The target is a Clostridia homolog of stage 0 sporulation protein A, a regulator of bacterial spore formation. The sequence shown may be a single domain of it.

Target sequence: MENPEQNAPLVLIVEDNPANMRLVCDLLHVHGFRILRAFNALEALKIIRHNPPDLILIDISLKGMDGLSLVKLLKTNPATKNIPIIALTAHAMKQTEEDAYAAGCQGFIVKPINTRSFPSQLREFLSGKHSK

The site is largely helical. The target's Ala41, Leu42, Leu45, Leu73 and Leu74 form a hydrophobic patch, with Lys46, Arg49 and His50 along one edge and Ser69, Lys72 and Thr76 along another. Loops contribute Asp66 and Asn77.

The starting binder is a 94-residue miniprotein: QNPFAAVAELYALVYNEERGESGSDAVLRERLEDAEFIYPMMMALLKKYRAEAKRAEEAGDEERARKVRREIRELRAFIRLMAELMRRLRAALQ

Backbone model:
């Protein structure tokens, strides 16, 4: 019998760097999130088809992939367009933030993440309290 | 670079898996279902890009228009690859 009492938010993390992936996964796991991991855009699309998450974190500087193109694809499909998408980036330029929101992201977080506030930031996006 | 670049990798992986052993049909069918999930998203995005290019051209925004036209060319190339992949998968599953 599967674990039926698991009601924790399901978060998909799209990140091609294994160390960065592990850091985010470990942090969110200790804070009560369930995690799906994708190391590229194709893997992310396959995972979303089989197990739609409650929120998606996308590193928009993914190697070999434009994370904003992935966002744009997800926002074209009624089955996925309502899933909140939060952009992660090492680049804090105003144009990068504007591009993320124009693609359909609901949030934008500059790395390195603040380990004390990051889990609560995600819960705010999940609850819909965080302003656009 | 973007999810469209990964389509070429998917094509190569599926081609190699068609030559695989037991479980081949189940794997091929799953790949076909993945492609059938992604393909309409690509077509919808192409429609949005064409509208965006037209608006940029009408506004005289040459930089944006050039950028969007490049995205259209790249997306069309991947749409063709995805359509060919789906055709091959359907043939292999007959």
């Amino acid at each position: 019998m599967e674990n039926p009492e698991q009601n924790a938010p399901l978060v998909l993390i799209v990140e091609d760097n294994p160390a960065n992936m592990r850091l985010v996964c470990d942090l969110l796991h200790v804070h009560g999130f369930r995690i799906l991991r994708a190391f590229n855009a194709l893997e992310a699309l396959k995972i979303i088809r089989h197990n739609p998450p409650d929120l998606i974190l996308i590193d928009i500087s993914l190697k070999g992939m434009d994370g904003l193109s992935l966002v744009k694809l997800l926002k074209t499909n009624p089955a996925t367009k309502n899933i909140p998408i939060i952009a992660l980036t090492a680049h804090a330029m105003k144009q990068t933030e504007e591009d993320a929101y124009a693609a359909g992201c609901q949030g934008f977080i500059v790395k390195p993440i603040n380990t004390r506030s990051f889990p609560s930031q995600l819960r705010e996006f999940l609850s819909g309290k965080h302003s656009k | 670079q973007n999810p469209f670049a990964a389509v070429a990798e998917l094509y190569a992986l599926v081609y190699n898996e068609e030559r695989g052993e037991s479980g081949s049909d189940a794997v091929l069918r799953e790949r076909l279902e993945d492609a059938e999930f992604i393909y309409p998203m690509m077509m919808a995005l192409l429609k949005k890009y064409r509208a965006e290019a037209k608006r940029a051209e009408e506004a005289g925004d040459e930089e944006r228009a050039r950028k969007v036209r490049r995205e259209i060319r790249e997306l069309r190339a991947f749409i063709r690859l995805m359509a060919e992949l789906m055709r091959r998968l359907r043939a292999a599953l007959q």

Its second helix makes most of the contacts, helped by the first helix and the N-terminal loop. All structures here are computed, as is every verdict on whether a change helps or harms binding; nothing is measured. Each step is made on, and compared with, the best design so far, called the incumbent.

## Step 1: positions 34 and 45

For aspartate 34 to phenylalanine with leucine 45 to tyrosine, the predicted outcome is a large loss of affinity. The binder's Asp34 lies against the target's Lys46 and forms a salt bridge with Arg49, while the binder's Leu45 rests on the target's Lys72, Leu73 and Thr76. The variant cannot be placed reliably on the target. Either aromatic ring may be too bulky, but their effects cannot be separated. Both changes are dropped.

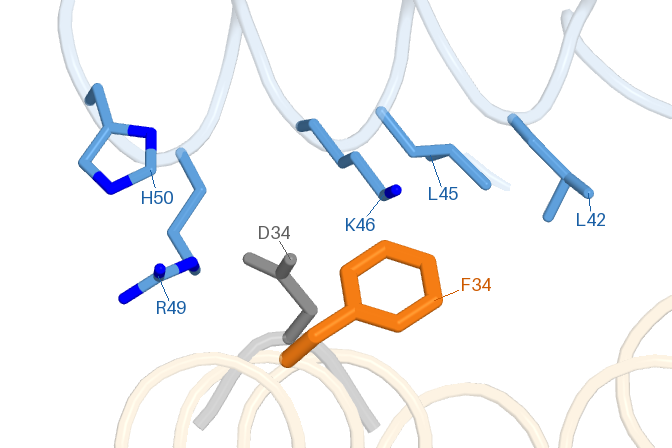
Aspartate 34 to phenylalanine near the target's Lys46 and Arg49, with the old side chain gray, the new one orange and target residues blue. Dashes in these pictures mark polar contacts in a single prediction; only those that persist from model to model count as bonds in the text.

## Step 2: positions 2 and 71

Applied to the incumbent, asparagine 2 to valine and glutamate 71 to aspartate are predicted to be roughly binding-neutral. In the binder's N-terminal loop, Asn2 grazes the target's Gly64, and valine grazes Asp66 instead. In the third helix, Glu71 only brushes the target's Lys72, and the shorter aspartate makes no lasting contact. Such marginal contacts probably count for little, and the incumbent stays.

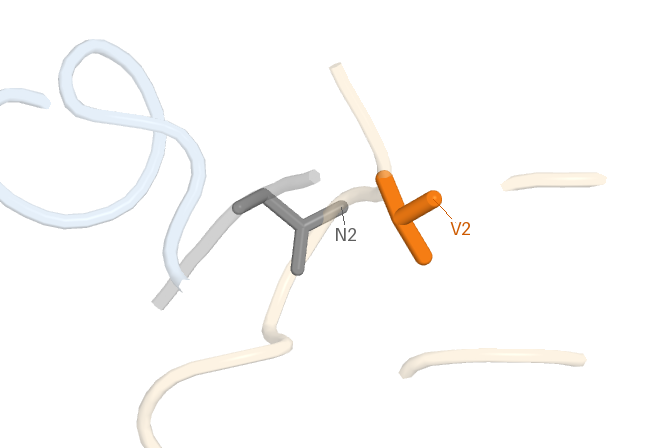
Asparagine 2 to valine, with the old binder laid onto the new pose and no target residue close enough to draw.

## Step 3: positions 30 and 45

Bearing glutamate 30 to glutamine and leucine 45 to methionine, the binder is expected to bind much less strongly. Its Glu30 touches and hydrogen-bonds to the target's His50, and its Leu45 sits against the target's Lys72, Leu73 and Thr76. No convincing complex emerges for the variant. Both failed replacements of the binder's Leu45 hint that leucine's shape matters there, though neither comes alone. The pair is discarded.

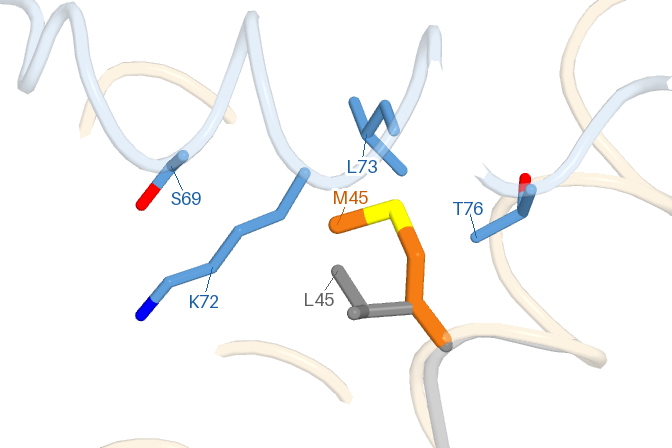
Leucine 45 to methionine, laid onto the earlier pose beside the target's Lys72, Leu73 and Thr76.

## Step 4: positions 6 and 42

If the binder takes on alanine 6 to methionine and methionine 42 to tyrosine, its engagement with the target will likely be severely impaired. Its Ala6, in the first helix, has no stable target contact, and its Met42, in the second, just reaches the target's Leu73. The variant has no dependable pose, and these slight contacts do not explain why. Neither change is kept.

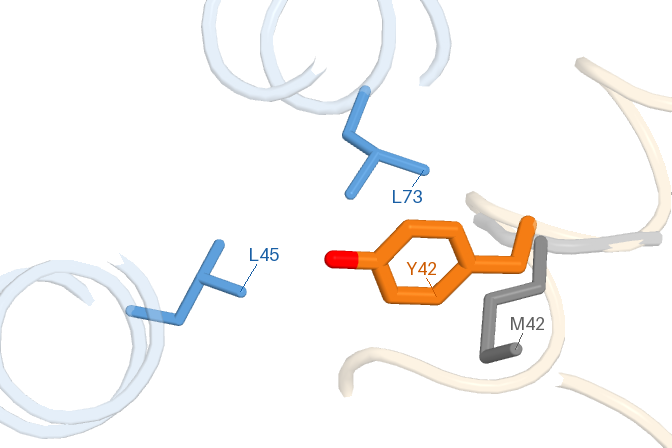
Methionine 42 to tyrosine, laid onto the earlier pose near the target's Leu45 and Leu73.

## Step 5: position 41

When methionine 41 to leucine is introduced, the modelled complex is far weaker. The binder's Met41 reaches from the middle of the second helix to the target's Leu45, Leu73, Leu74 and Asn77. With leucine, the binder no longer settles into a clear pose. Since this change comes alone, the loss belongs to it. Both residues are hydrophobic, so shape is the likely cause: methionine is long and flexible, while leucine is shorter and branched. Met41 stays.

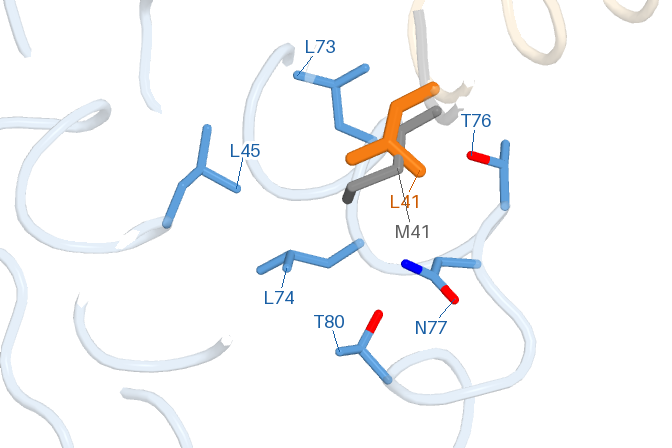
Methionine 41 to leucine among the target's Leu45, Leu73, Leu74 and Asn77.

## Step 6: positions 6 and 44

Alanine 6 to leucine with alanine 44 to glycine brings a large predicted loss of affinity. The binder's Ala6 makes no lasting contact, whereas its Ala44 lies against the target's Thr76. The variant's placement is uncertain. Glycine removes the contacting methyl group and tends to loosen a helix, making it a plausible but unproven culprit. The incumbent stands.

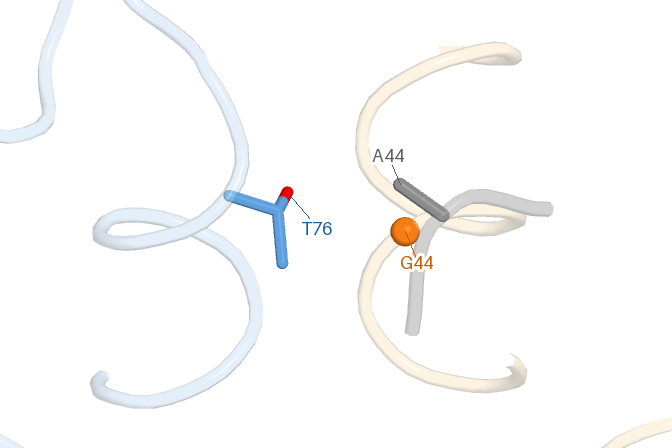
Alanine 44 to glycine, laid onto the earlier pose beside the target's Thr76.

## Step 7: positions 1 and 30

Glutamine 1 to histidine and glutamate 30 to asparagine leave predicted binding about where it is. Neither residue at the binder's first position holds a target contact. Asn30 keeps the hydrogen bond that Glu30 makes to the target's His50 and adds one to Arg49. A negative charge therefore seems dispensable here, which casts more suspicion on the methionine in step 3. The changes are not adopted.

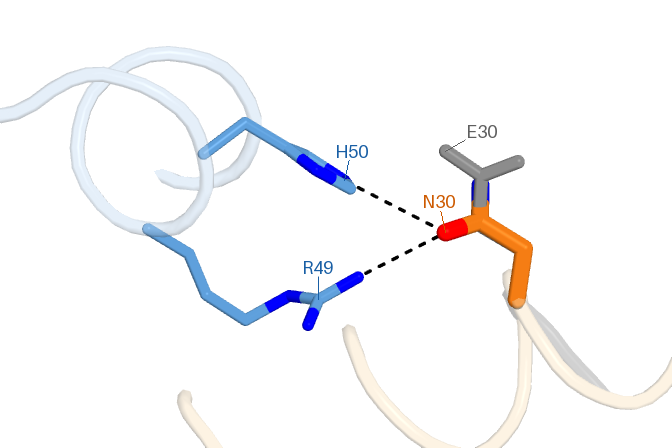
Glutamate 30 to asparagine beside the target's Arg49 and His50.

## Step 8: position 2

Bearing asparagine 2 to proline, the binder is predicted to bind the target more strongly. Proline itself only grazes the target's Asp66, where asparagine grazes Gly64. The gains lie nearby: the backbone of the binder's Phe4 now hydrogen-bonds to Asp66, and its Ala6 meets the target's Ala41 and Leu42.

Valine makes the same glancing contact in step 2 without benefit. Proline's ring restricts the backbone, so it may work by holding the loop and the start of the first helix against the target. This design becomes the incumbent.

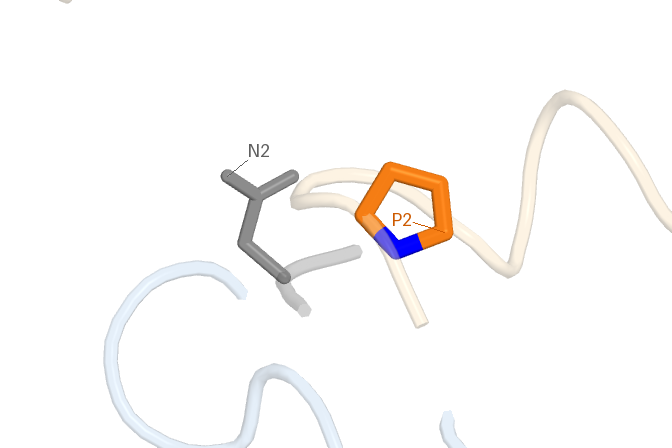
Asparagine 2 to proline, with the old binder laid onto the new pose and no target residue within drawing range.

## Step 9: positions 13 and 31

If the binder takes on leucine 13 to glutamine and arginine 31 to aspartate, its engagement will likely be enhanced. Leu13, in the first helix, hardly reaches the target's Leu42, whereas Gln13 hydrogen-bonds to the target's Lys46. Arg31, in the second helix, puts a positive charge close to that same lysine. Asp31 removes it without making a steady contact of its own.

Gaining a hydrogen bond and relieving repulsion both suit this basic edge, and either could account for the improvement. Both changes are carried forward.

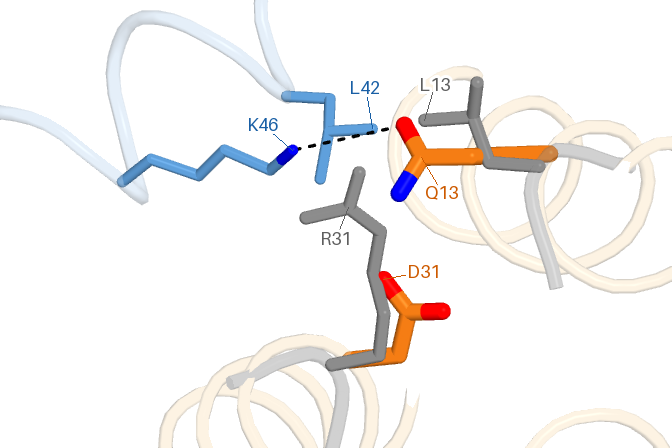
Leucine 13 to glutamine and arginine 31 to aspartate near the target's Leu42 and Lys46.

## Step 10: positions 6 and 34

When alanine 6 to leucine and aspartate 34 to threonine are introduced, the modelled complex is tighter. The binder's Leu6 keeps alanine's contacts with the target's Ala41 and Leu42, extends to its Leu45, and adds a backbone hydrogen bond to Asp66. Thr34 still rests on the target's Lys46 but gives up the salt bridges Asp34 now makes with Lys46 and Arg49.

Fuller coverage of the hydrophobic patch may explain the gain, though neither change is isolated. The same leucine is part of the loss in step 6, where it comes with Gly44 and without Pro2, so context seems to matter. Both changes join the incumbent.

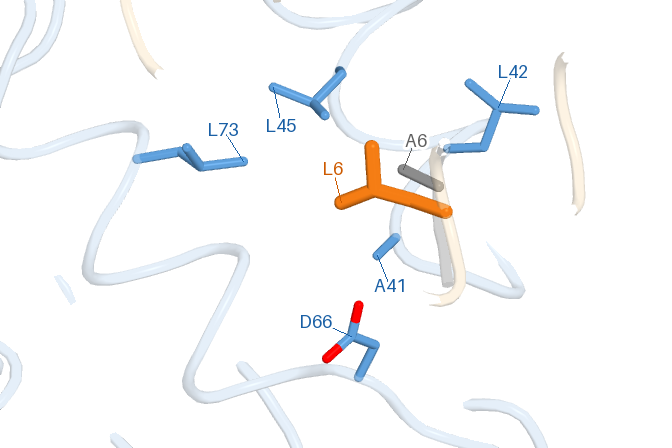
Alanine 6 to leucine beside the target's Ala41, Leu42, Leu45 and Asp66.

## Step 11: positions 40 and 41

For proline 40 to alanine with methionine 41 to leucine, the prediction is a steep drop in affinity. The binder's position 40 stays off the target either way. Leu41 keeps methionine's contacts with the target's Leu73 and Asn77 but loses the target's Leu45 and a backbone hydrogen bond to Thr76. New contacts, from the binder's Glu9 to the target's Leu42 and from the binder's Leu45 to Leu73, apparently do not compensate. The result agrees with step 5, and the pair is dropped.

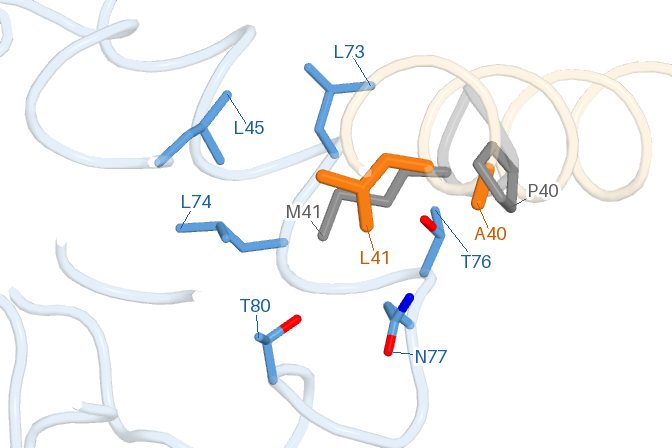
Methionine 41 to leucine with proline 40 to alanine, near the target's Leu45, Leu73, Thr76 and Asn77.

## Step 12: position 14

Applied to the incumbent, valine 14 to leucine strongly disfavors binding in the model. Val14, in the binder's first helix, has no regular target contact, while Leu14 reaches the target's Leu42. Meanwhile the binder's Leu6 leaves Leu42 for the target's Ser69, Leu70 and Leu73, and its Phe4 loses Ser69 and Leu73. The larger side chain seems to shift the first helix, winning one contact at the cost of a better arrangement. Val14 is retained.

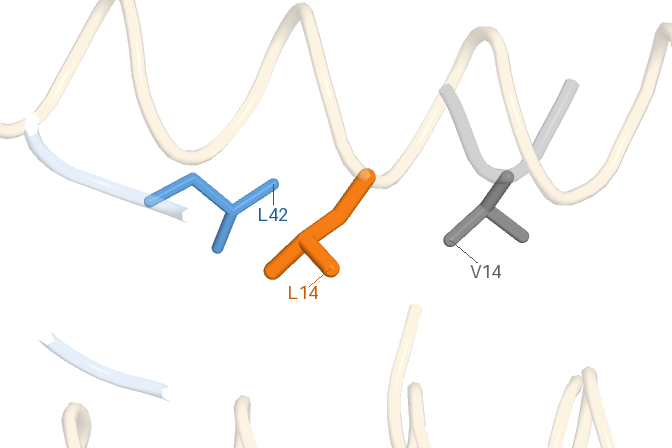
Valine 14 to leucine beside the target's Leu42, with the old binder laid onto the new pose.

## Step 13: positions 41 and 44

With methionine 41 to leucine and alanine 44 to glycine, the binder is expected to bind far less strongly. Its Leu41 keeps the backbone hydrogen bond to the target's Thr76 this time, yet again misses the target's Leu45. Gly44 only skims Thr76, where alanine sits firmly. Both changes thin the second helix's packing, though the leucine could be enough to explain the loss. The incumbent is unchanged.

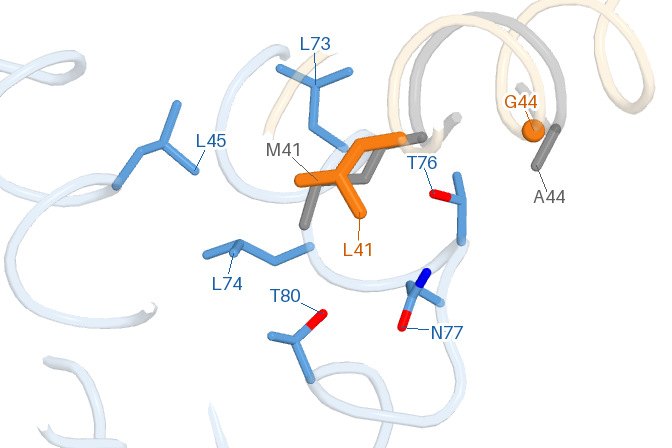
Methionine 41 to leucine with alanine 44 to glycine, near the target's Leu45, Leu73 and Thr76.

## Step 14: positions 7 and 40

If the binder takes on valine 7 to leucine and proline 40 to alanine, its engagement will likely be badly impaired. Neither position holds a target contact before or after. Elsewhere, the binder's Phe4 loses the target's Leu73 and the binder's Leu45 loses Lys72, while its Glu30 and Met41 gain contacts with the target's His50 and Leu74. These exchanges do not readily explain so large a loss; altered packing or helix geometry within the binder may be responsible. Both changes are set aside.

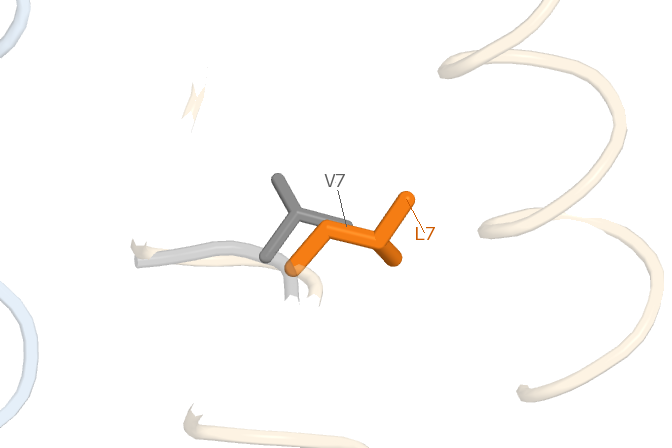
Valine 7 to leucine, with no target residue near enough to draw.

## Step 15: positions 41 and 51

When methionine 41 to leucine and alanine 51 to arginine are introduced, the computed complex is much weaker. The binder's position 51, farther along the second helix, stays clear of the target with either residue. Leu41 holds on to the target's Leu73, Thr76 and Asn77 but not its Leu45. That contact is missing from every Leu41 variant with a clear pose, suggesting that methionine's reach across the patch is what counts. Neither change is kept.

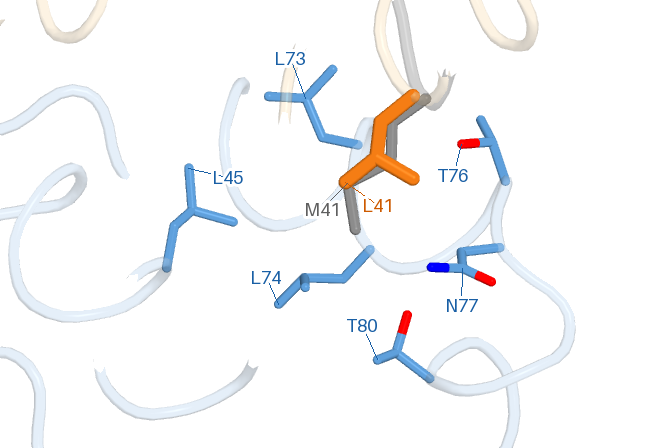
Methionine 41 to leucine, shown with the target's Leu45, Leu73, Thr76 and Asn77.

## Step 16: position 38

For isoleucine 38 to proline, the predicted outcome is a major loss of affinity. The binder's Ile38 lies against the target's Leu45, and the variant yields no trustworthy pose. Proline has less hydrophobic reach and no backbone amide hydrogen, so it probably both weakens this contact and distorts the second helix. Ile38 stays.

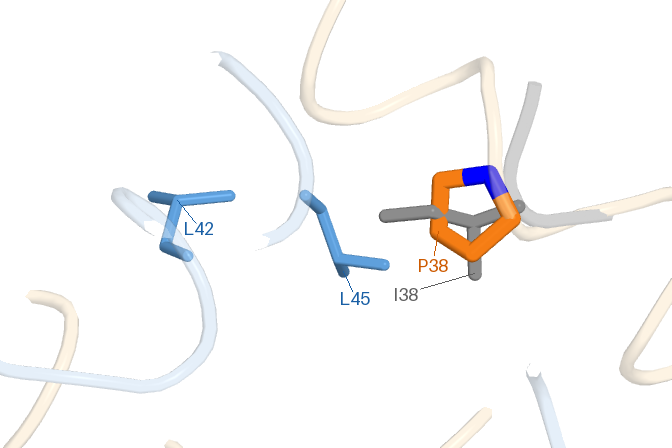
Isoleucine 38 to proline near the target's Leu42 and Leu45.

## Step 17: positions 34 and 41

Threonine 34 to glutamate together with methionine 41 to isoleucine is predicted to disfavor binding heavily. The binder's Thr34 rests on the target's Lys46, and its Met41 spans the target's Leu45, Leu73 and Asn77. The variant cannot be positioned with confidence. Glutamate might be expected to suit the basic edge, while isoleucine, like leucine, is branched and shorter than methionine. Position 41 is thus the likelier cause, although the two are not separated. The incumbent remains.

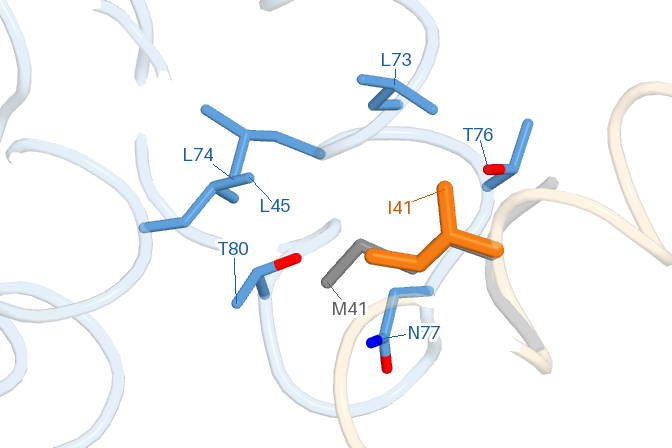
Methionine 41 to isoleucine among the target's Leu45, Leu73, Leu74 and Asn77.

## Step 18: positions 6 and 10

Bearing leucine 6 to glutamate and leucine 10 to arginine, the binder is predicted to hold the target much less strongly. Glu6 merely brushes the target's Asn40, losing leucine's contacts with Ala41, Leu42 and Leu45 and the backbone hydrogen bond to Asp66. Arg10, like Leu10, lies against the target's Leu42. At the target's Lys46, the binder's Gln13 loses its hydrogen bond while Asp31 gains a salt bridge. Burying charges on a hydrophobic patch is costly, which probably explains the loss. Both changes are dropped.

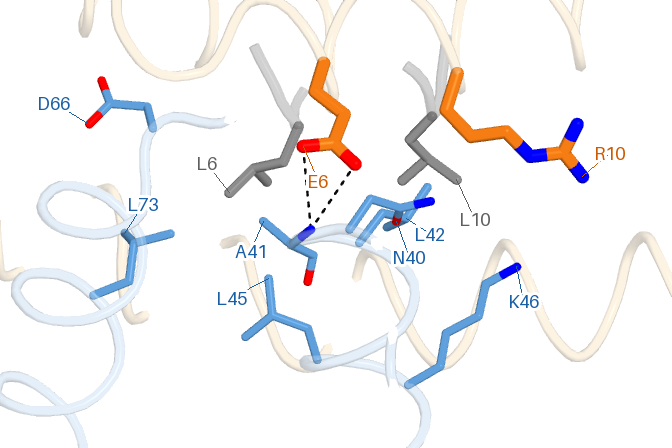
Leucine 6 to glutamate and leucine 10 to arginine near the target's Asn40, Ala41, Leu42, Leu45 and Asp66.

## The resulting design

The best design is the incumbent from step 10: QPPFALVAELYAQVYNEERGESGSDAVLREDLETAEFIYPMMMALLKKYRAEAKRAEEAGDEERARKVRREIRELRAFIRLMAELMRRLRAALQ

It differs from the start by Pro2, Leu6, Gln13, Asp31 and Thr34. Its predicted binding is far better, and its interface is modelled with confidence.

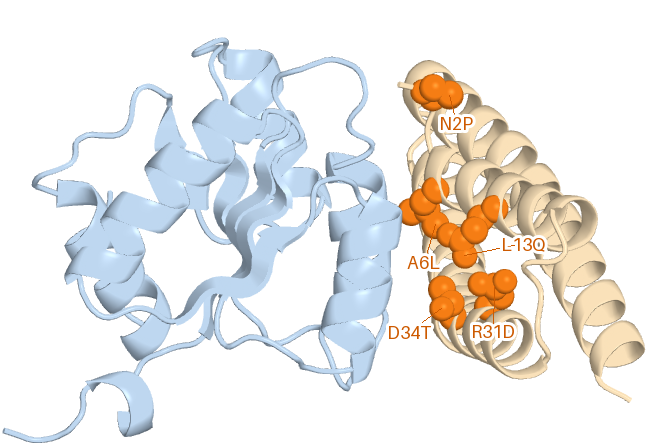
The whole final complex, with the target pale blue, the binder pale orange and side chains that differ from the start as orange spheres.

## What this target wants

The predictions favor close hydrophobic coverage of the central patch. The binder's Met41 is the best-supported requirement, a long, unbranched side chain spanning the target's Leu45, Leu73 and Asn77. Its Leu6 and Leu10 cover the target's Leu42, while Leu6, Phe37 and Ile38 converge on the target's Leu45. The binder's small Ala44 and its Leu45 rest on Thr76, with the leucine also meeting Lys72.

At the N-terminus, the predictions favor proline at binder position 2, probably for its rigidity. The backbones of binder residues 4 to 6 hydrogen-bond to the target's Asp66, and Phe4 lies on Ser69 and Leu73. Along the basic edge, they favor neutral polar or acidic partners: the binder's Gln13 and Thr34 at the target's Lys46, Glu30 and Glu33 at Arg49, and Glu30 or asparagine at His50.

The clearest things to avoid in the binder are leucine at 41, proline at 38 and added bulk at 14, each predicted to be very costly alone. Paired changes also argue, less firmly, against isoleucine at 41, glycine at 44, replacing Leu45 or Pro40, charges at 6 and 10, and a positive charge near the target's Lys46.